Q: The target is an IPExxxVDY family protein from Bacteroidota: MRFRASFCDPFQPEIIELKGITTAAEALSFFQQVPWLNYLERMAGASHDAIFYAPSFEVENQANQHGLSISVAGEPQEYEFYVFYKRPKKVRKLFGLVEVLHPNYLSEIHGQTLQEAGEYLNALLRNDLDYLTTRVP

The starting minibinder is: SKEERKQALKAWLQRQKSKVVGTGYATALDSNRFLILSQELTRLFEDPRTTEEDFDDLLQRYDDFLAEFYARVEEAKQ

Backbone model:
Amino acid sequence: MRFRASFCDPFQPEIIELKGITTAAEALSFFQQVPWLNYLERMAGASHDAIFYAPSFEVENQANQHGLSISVAGEPQEYEFYVFYKRPKKVRKLFGLVEVLHPNYLSEIHGQTLQEAGEYLNALLRNDLDYLTTRVP
Amino acid sequence: SKEERKQALKAWLQRQKSKVVGTGYATALDSNRFLILSQELTRLFEDPRTTEEDFDDLLQRYDDFLAEFYARVEEAKQ
Repeated sequence: MRFRASFCDPFQPEIIELKGITTAAEALSFFQQVPWLNYLERMAGASHDAIFYAPSFEVENQANQHGLSISVAGEPQEYEFYVFYKRPKKVRKLFGLVEVLHPNYLSEIHGQTLQEAGEYLNALLRNDLDYLTTRVP
Repeated sequence: SKEERKQALKAWLQRQKSKVVGTGYATALDSNRFLILSQELTRLFEDPRTTEEDFDDLLQRYDDFLAEFYARVEEAKQ
């Protein structure tokens, strides 16, 4: 399976496309190497004008357009991870009579630990869609 | 143009963040939550597959957060 990835560096205005990441192993390795706590510490000491993003890693499966965006928010001593799940989804309308395709349907879960965020990422990387839809509906 | 609308969105989001911070009532978590929602709005806007409904759904979550935050600010002033 091939993936596309990007990273939001809090101190850079442009989103960084991670062109060297295409495999599950490469995506997981990058996620594990992000210095999440160091970013939070540096953000706490920075001017608001110098901060463009929360630290954020996005991965998309190129075969089915299912993707995750994983971000951290808070302070070095009290923080949580946000996980956004993006995918094509048919949504029923008119009492179930009509289905409308949302190409980038987005759901989210917050209050996650680094370990929990890693579990969602591993599920995406092995294409375990049942895991994702059960936990981030 | 689409690039002009993207830059207008980014500028508008930065002004909202500055207003939130400028109240003096935003915690670090509040500021970061608005920042996260702002970056996801930008990502959705830049994705050519995103429909207007996809974008408006996330924008509604952003507006709900703003409304909840400013309600807390008004409560704190009383």

A: All structures and binding outcomes here are computed predictions, with nothing measured experimentally.

Q: The first candidate changes binder Arg33 to Glu, in helix 2. The arginine forms a salt bridge with target Glu80, and both hydrogen-bonds to and rests against target Tyr82. Is the variant predicted to bind more tightly than the parent sequence?

A: No, far less tightly, so Arg33 stays. The binder cannot be placed reliably, plausibly because a negative charge now faces target Glu80.

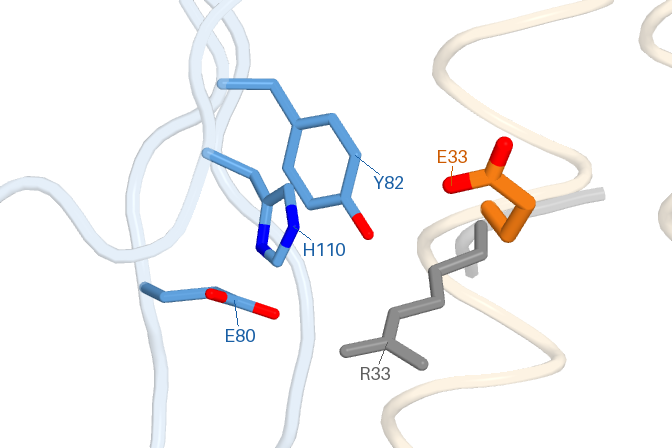
Arg33 to Glu, overlaid on the parent's pose, with the old side chain gray, the new one orange, and target Glu80, Tyr82 and His110 blue. Throughout, dashed lines are the polar contacts of just the one model drawn; some don't hold up in repeat predictions, and the text doesn't count them.

Q: Binder Arg43, also in helix 2, hydrogen-bonds to target Ser56 and Ser69 and pairs with Glu58. Would the Arg43 to Tyr variant be expected to bind less well?

A: No, comparable binding is expected, and the parent sequence stands. Tyrosine lies against target Cys8, Ile15 and Glu58, so ring packing may compensate for the lost polar bonds.

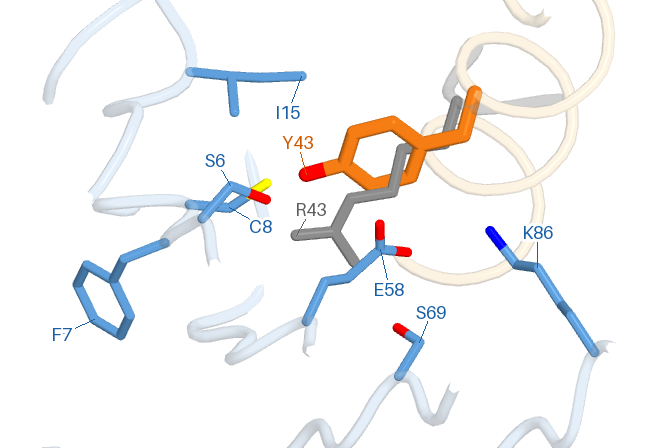
Arg43 to Tyr near target Cys8, Ile15 and Glu58.

Q: Is changing that same Arg43 to Gln predicted to sacrifice binding strength?

A: Yes, a great deal, and no dependable pose emerges. Glutamine presumably offers neither arginine's charge nor tyrosine's broad packing surface.

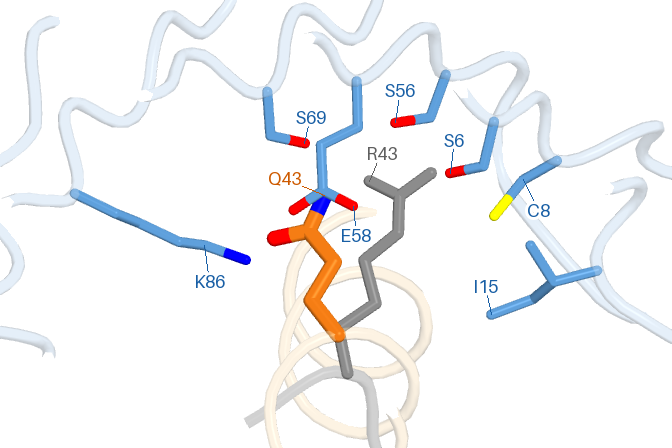
Arg43 to Gln, overlaid on the parent's pose near target Ser56, Glu58 and Ser69.

Q: Next come binder Arg33 to Trp and Ile36 to Phe together. Arg33 engages target Glu80 and Tyr82, while Ile36, a turn along, nestles among target Ala54, Ser71, Ala73, Tyr82 and Phe84. Is tighter binding expected?

A: No, far weaker binding is predicted, with no trustworthy placement. The lost salt bridge or crowding by larger rings could be responsible, but the two changes cannot be separated.

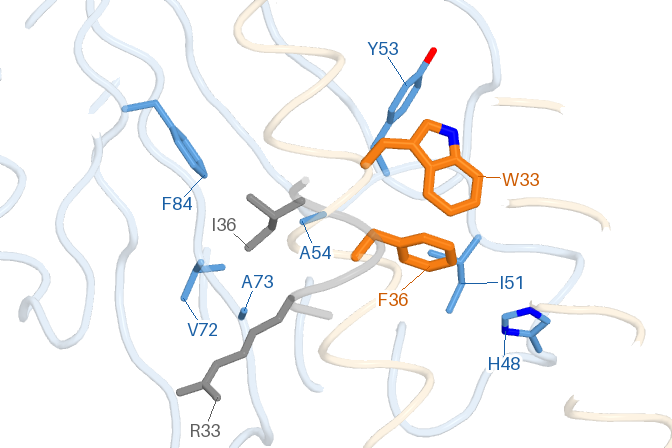
Ile36 to Phe and Arg33 to Trp, with target Tyr53, Ala54, Ala73 and Phe84.

Q: Binder Gln39, in helix 2, touches target Tyr53 and hydrogen-bonds to Ser56, Ser71 and the Ala54 backbone. Would the Gln39 to Val variant be expected to bind less well?

A: Yes, weaker binding is predicted. The binder docks differently, with valine against target Ala73. A branched, nonpolar side chain may fit the original polar site poorly.

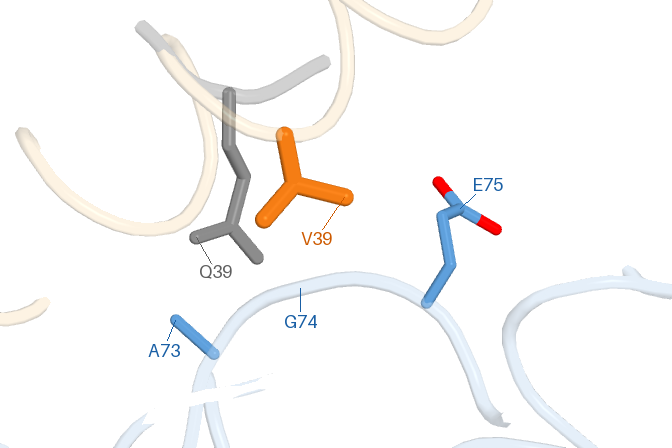
Gln39 to Val near target Ala73, Gly74 and Glu75, with the parent overlaid on the candidate's pose.

Q: Another candidate combines binder Arg43 to Asn with Arg49 to Lys. Arg43 pairs with target Glu58; Arg49, in the following loop, pairs with target Glu60, touches Gln65 and lies near Arg4. Does this sacrifice predicted strength?

A: Yes, heavily, and the pose becomes uncertain. The glutamine result makes Asn43 a reasonable suspect, though Lys49 may contribute.

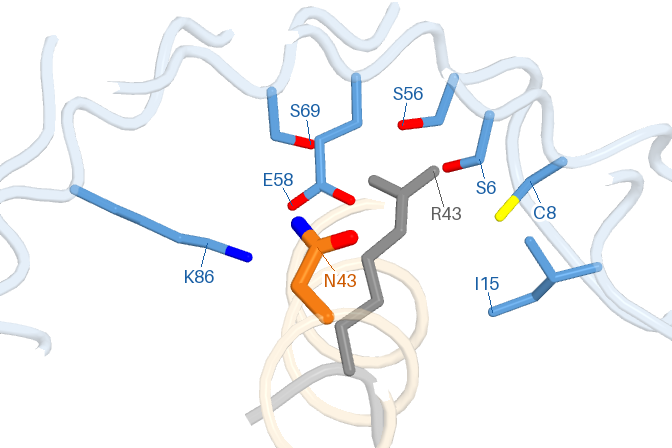
Arg43 to Asn, overlaid on the parent's pose near target Ser56, Glu58 and Ser69.

Q: In helix 1, binder Lys17 hydrogen-bonds to the backbone of target His48 and Ile51. Is the Lys17 to Tyr variant predicted to bind more tightly?

A: Yes, more tightly, and it becomes the parent sequence. Tyrosine rests against target His48, while binder Ala28 gains contact with target Gly74, and binder Gln39 with target Cys8. A rigid ring may seat the helix better than a flexible lysine does.

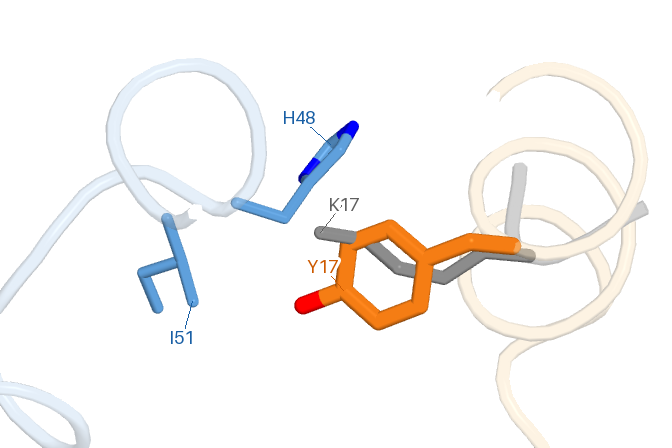
Lys17 to Tyr beside target His48 and Ile51.

Q: Binder Leu35, in helix 2, leans on target Tyr53. Would Leu35 to Val be expected to weaken binding?

A: Yes, much weaker binding is predicted. Valine touches target Tyr53 and Ala54, but binder Ala28 loses target Gly74, and binder Arg43 loses a hydrogen bond to target Ser6. Shorter and less suited to helices, valine may shift how helix 2 sits.

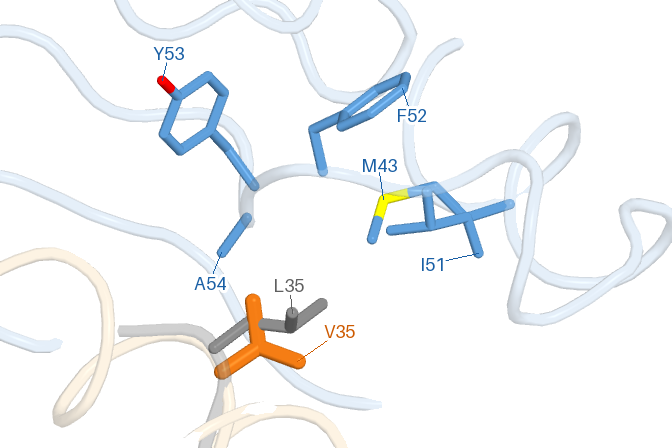
Leu35 to Val near target Ile51, Tyr53 and Ala54.

Q: Binder Lys10, in helix 1, only grazes target Pro13, Glu14 and Tyr53. Does Lys10 to Phe sacrifice computed strength?

A: Yes, computed strength falls. The ring merely brushes target Pro13 and Tyr53, and binder Leu37 loses contact with target Phe84. Giving up a positive charge near target Glu14 for so little packing may be a poor trade.

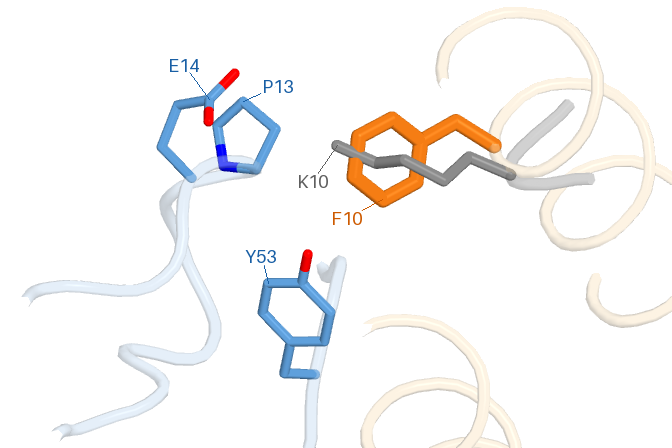
Lys10 to Phe near target Pro13, Glu14 and Tyr53.

Q: What about binder Asn32 to Ser with Gln39 to Gly, both in helix 2? Asn32 touches target Ala73 and hydrogen-bonds to the Gly74 backbone; Gln39 now touches target Cys8 and Tyr53 and bonds to Ala54 and Ser56. Is tighter binding predicted?

A: Yes, and both changes enter the parent sequence. Serine keeps asparagine's contacts, while glycine hardly meets the target. Binder Lys6 gains a salt bridge to target Glu14, binder Lys10 a hydrogen bond to the backbone of target Pro13, and binder Gln14 contact with target Phe52. Smaller residues may let helix 1 settle closer, though neither change earns the credit alone.

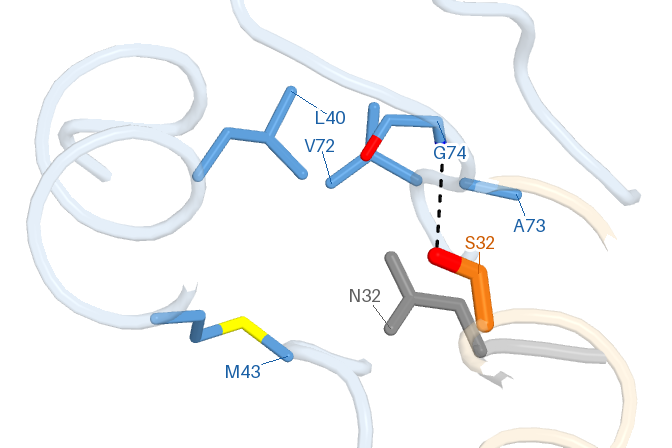
Asn32 to Ser near target Val72, Ala73 and Gly74.

Q: Binder Arg43 bonds to target Ser6, Ser56, Ser69 and Glu58, and binder Thr50, in the loop, to target Asn104. Would a candidate with Arg43 to Phe plus Thr50 to His be expected to bind less well?

A: Yes, weaker binding is predicted. Phenylalanine meets target Ile15 and Glu58, while histidine finds no lasting partner. Polar bonds vanish at both positions, so either could matter.

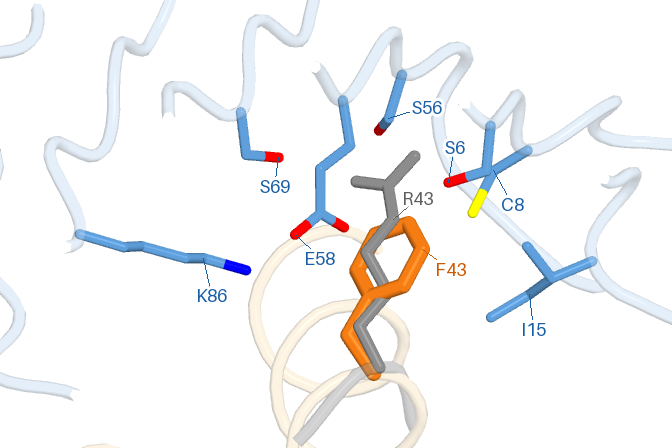
Arg43 to Phe near target Ile15, Ser56 and Glu58.

Q: In helix 3, binder Asp54 hydrogen-bonds to target His102 and the Asn104 backbone. Does Asp54 to Ser sacrifice predicted strength?

A: No, it is about preserved, and the parent sequence keeps Asp54. Serine scarcely reaches either partner, suggesting that those bonds add little overall.

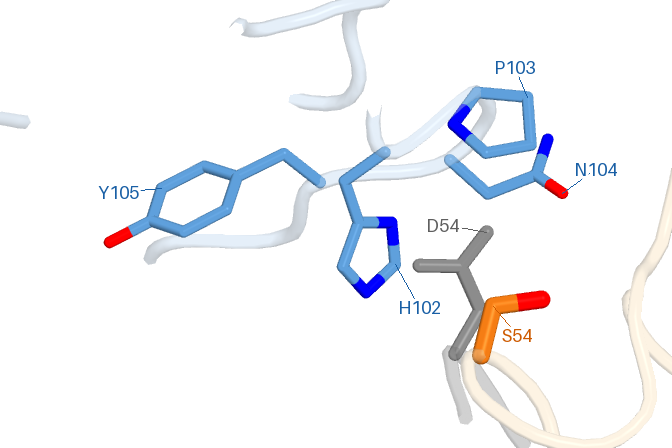
Asp54 to Ser near target His102 and Asn104.

Q: Binder Gly39 only skims target Cys8, Ile15 and Tyr53. Is the Gly39 to Ser variant expected to bind more tightly?

A: No, less tightly. Serine makes only faint contact with target Cys8, Tyr53 and Ala54, and binder Gln14 loses target Phe52. Even a small side chain may hinder close approach here.

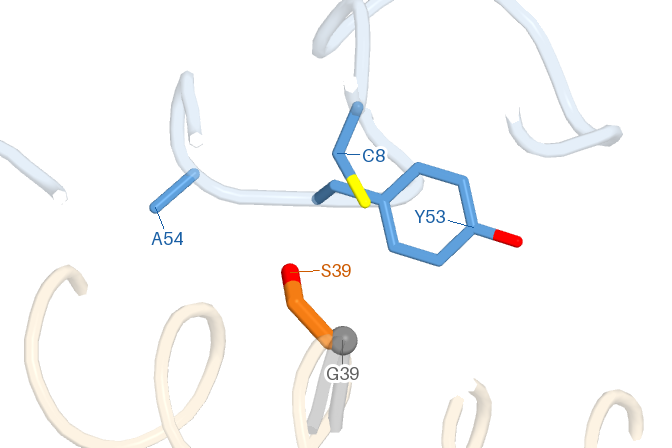
Gly39 to Ser near target Cys8, Tyr53 and Ala54.

Q: Binder Ser32 touches target Ala73 and bonds to the Gly74 backbone. Would the Ser32 to Thr variant be expected to bind less well?

A: No, comparable binding is expected, and Ser32 stays. Threonine makes the same contacts, apparently because it keeps the hydroxyl and has room for its extra methyl.

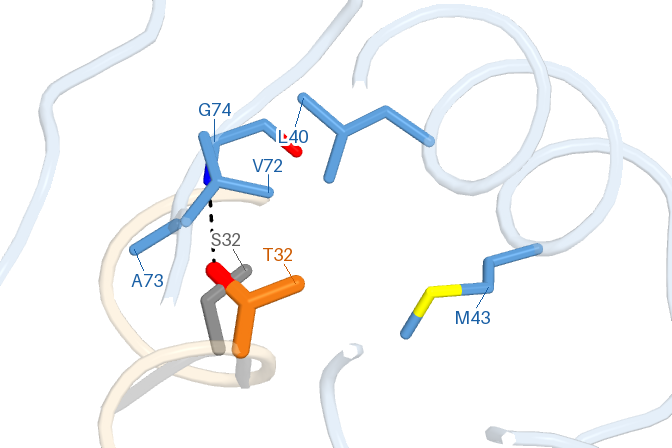
Ser32 to Thr near target Ala73 and Gly74.

Q: Take that same Ser32 to Glu, along with binder Arg49 to Asp, where arginine pairs with target Glu60 and touches Gln65. Is predicted strength sacrificed?

A: Yes, severely, and no reliable arrangement appears. Glutamate may be too large beside target Ala73, or aspartate may repel target Glu60, or both.

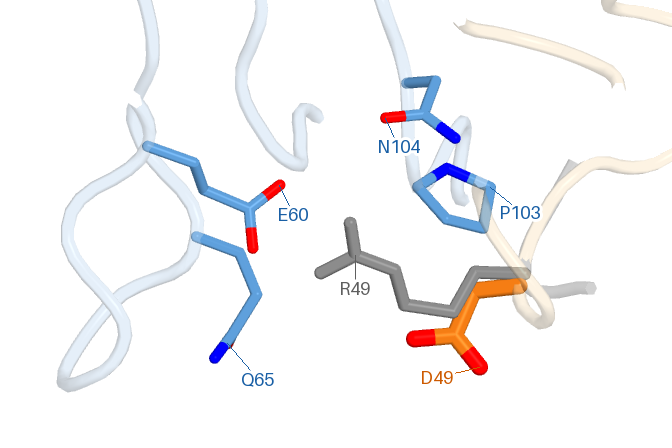
Arg49 to Asp, overlaid on the parent's pose near target Glu60 and Gln65.

Q: Binder Phe34, in helix 2, has no consistent target contact. Is the Phe34 to Val variant predicted to bind more tightly?

A: Yes, more tightly, and it becomes the parent sequence. Valine has no regular partner either, but binder Arg33 gains a hydrogen bond to target His110, and binder Leu37 regains target Phe84. Other contacts lapse, including binder Glu40's salt bridge to target Lys86. The effect seems indirect, and the contacts do not fully explain it.

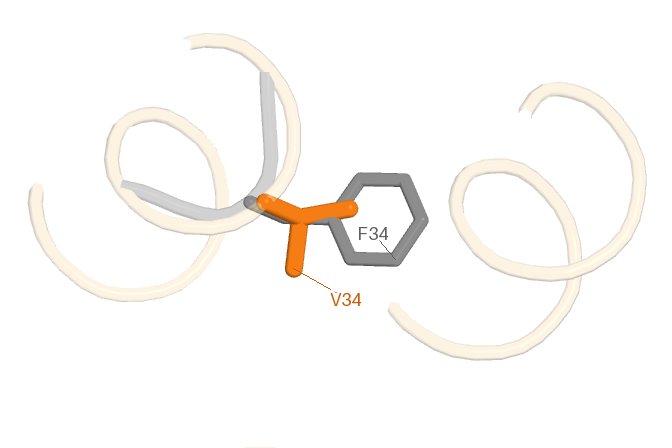
Phe34 to Val, with no target residue close enough to draw.

Q: Which design is best overall?

A: The one carrying Tyr17, Ser32, Val34 and Gly39, which has a confidently modelled interface and is predicted to bind far better than the start: SKEERKQALKAWLQRQYSKVVGTGYATALDSSRVLILSGELTRLFEDPRTTEEDFDDLLQRYDDFLAEFYARVEEAKQ

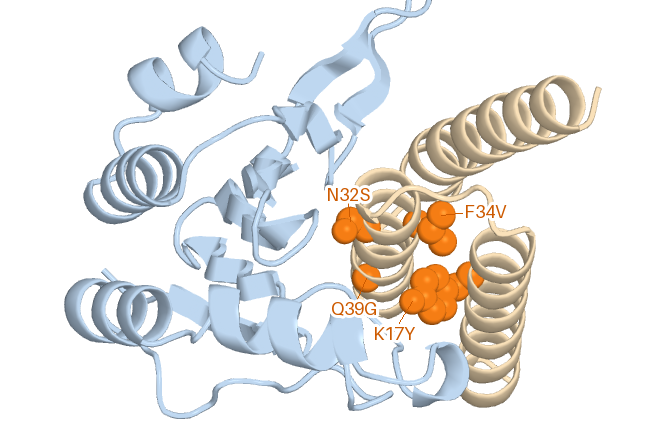
The final complex, with the target pale blue, the binder pale orange and side chains differing from the start as orange spheres.

Q: What does this target want from a binder?

A: The predictions favor an interface carried by helix 2, with nonpolar Leu35 against target Tyr53 and Ile36 against target Tyr82 and Phe84. They favor arginine near target glutamates at binder positions 33 and 43, although tyrosine can substitute at 43. Evidence for Ile36 and the loop's Arg49 comes only from contacts and paired changes.

They also favor a small hydroxyl side chain at binder position 32, glycine at 39 and valine over phenylalanine at 34. In helix 1, they prefer Tyr17 against target His48 and Lys10 near target Glu14, while helix 3 tolerates serine at 54.

On the binder, they disfavor glutamate at 33, glutamine at 43, valine at 35, valine or serine at 39, and phenylalanine at 10.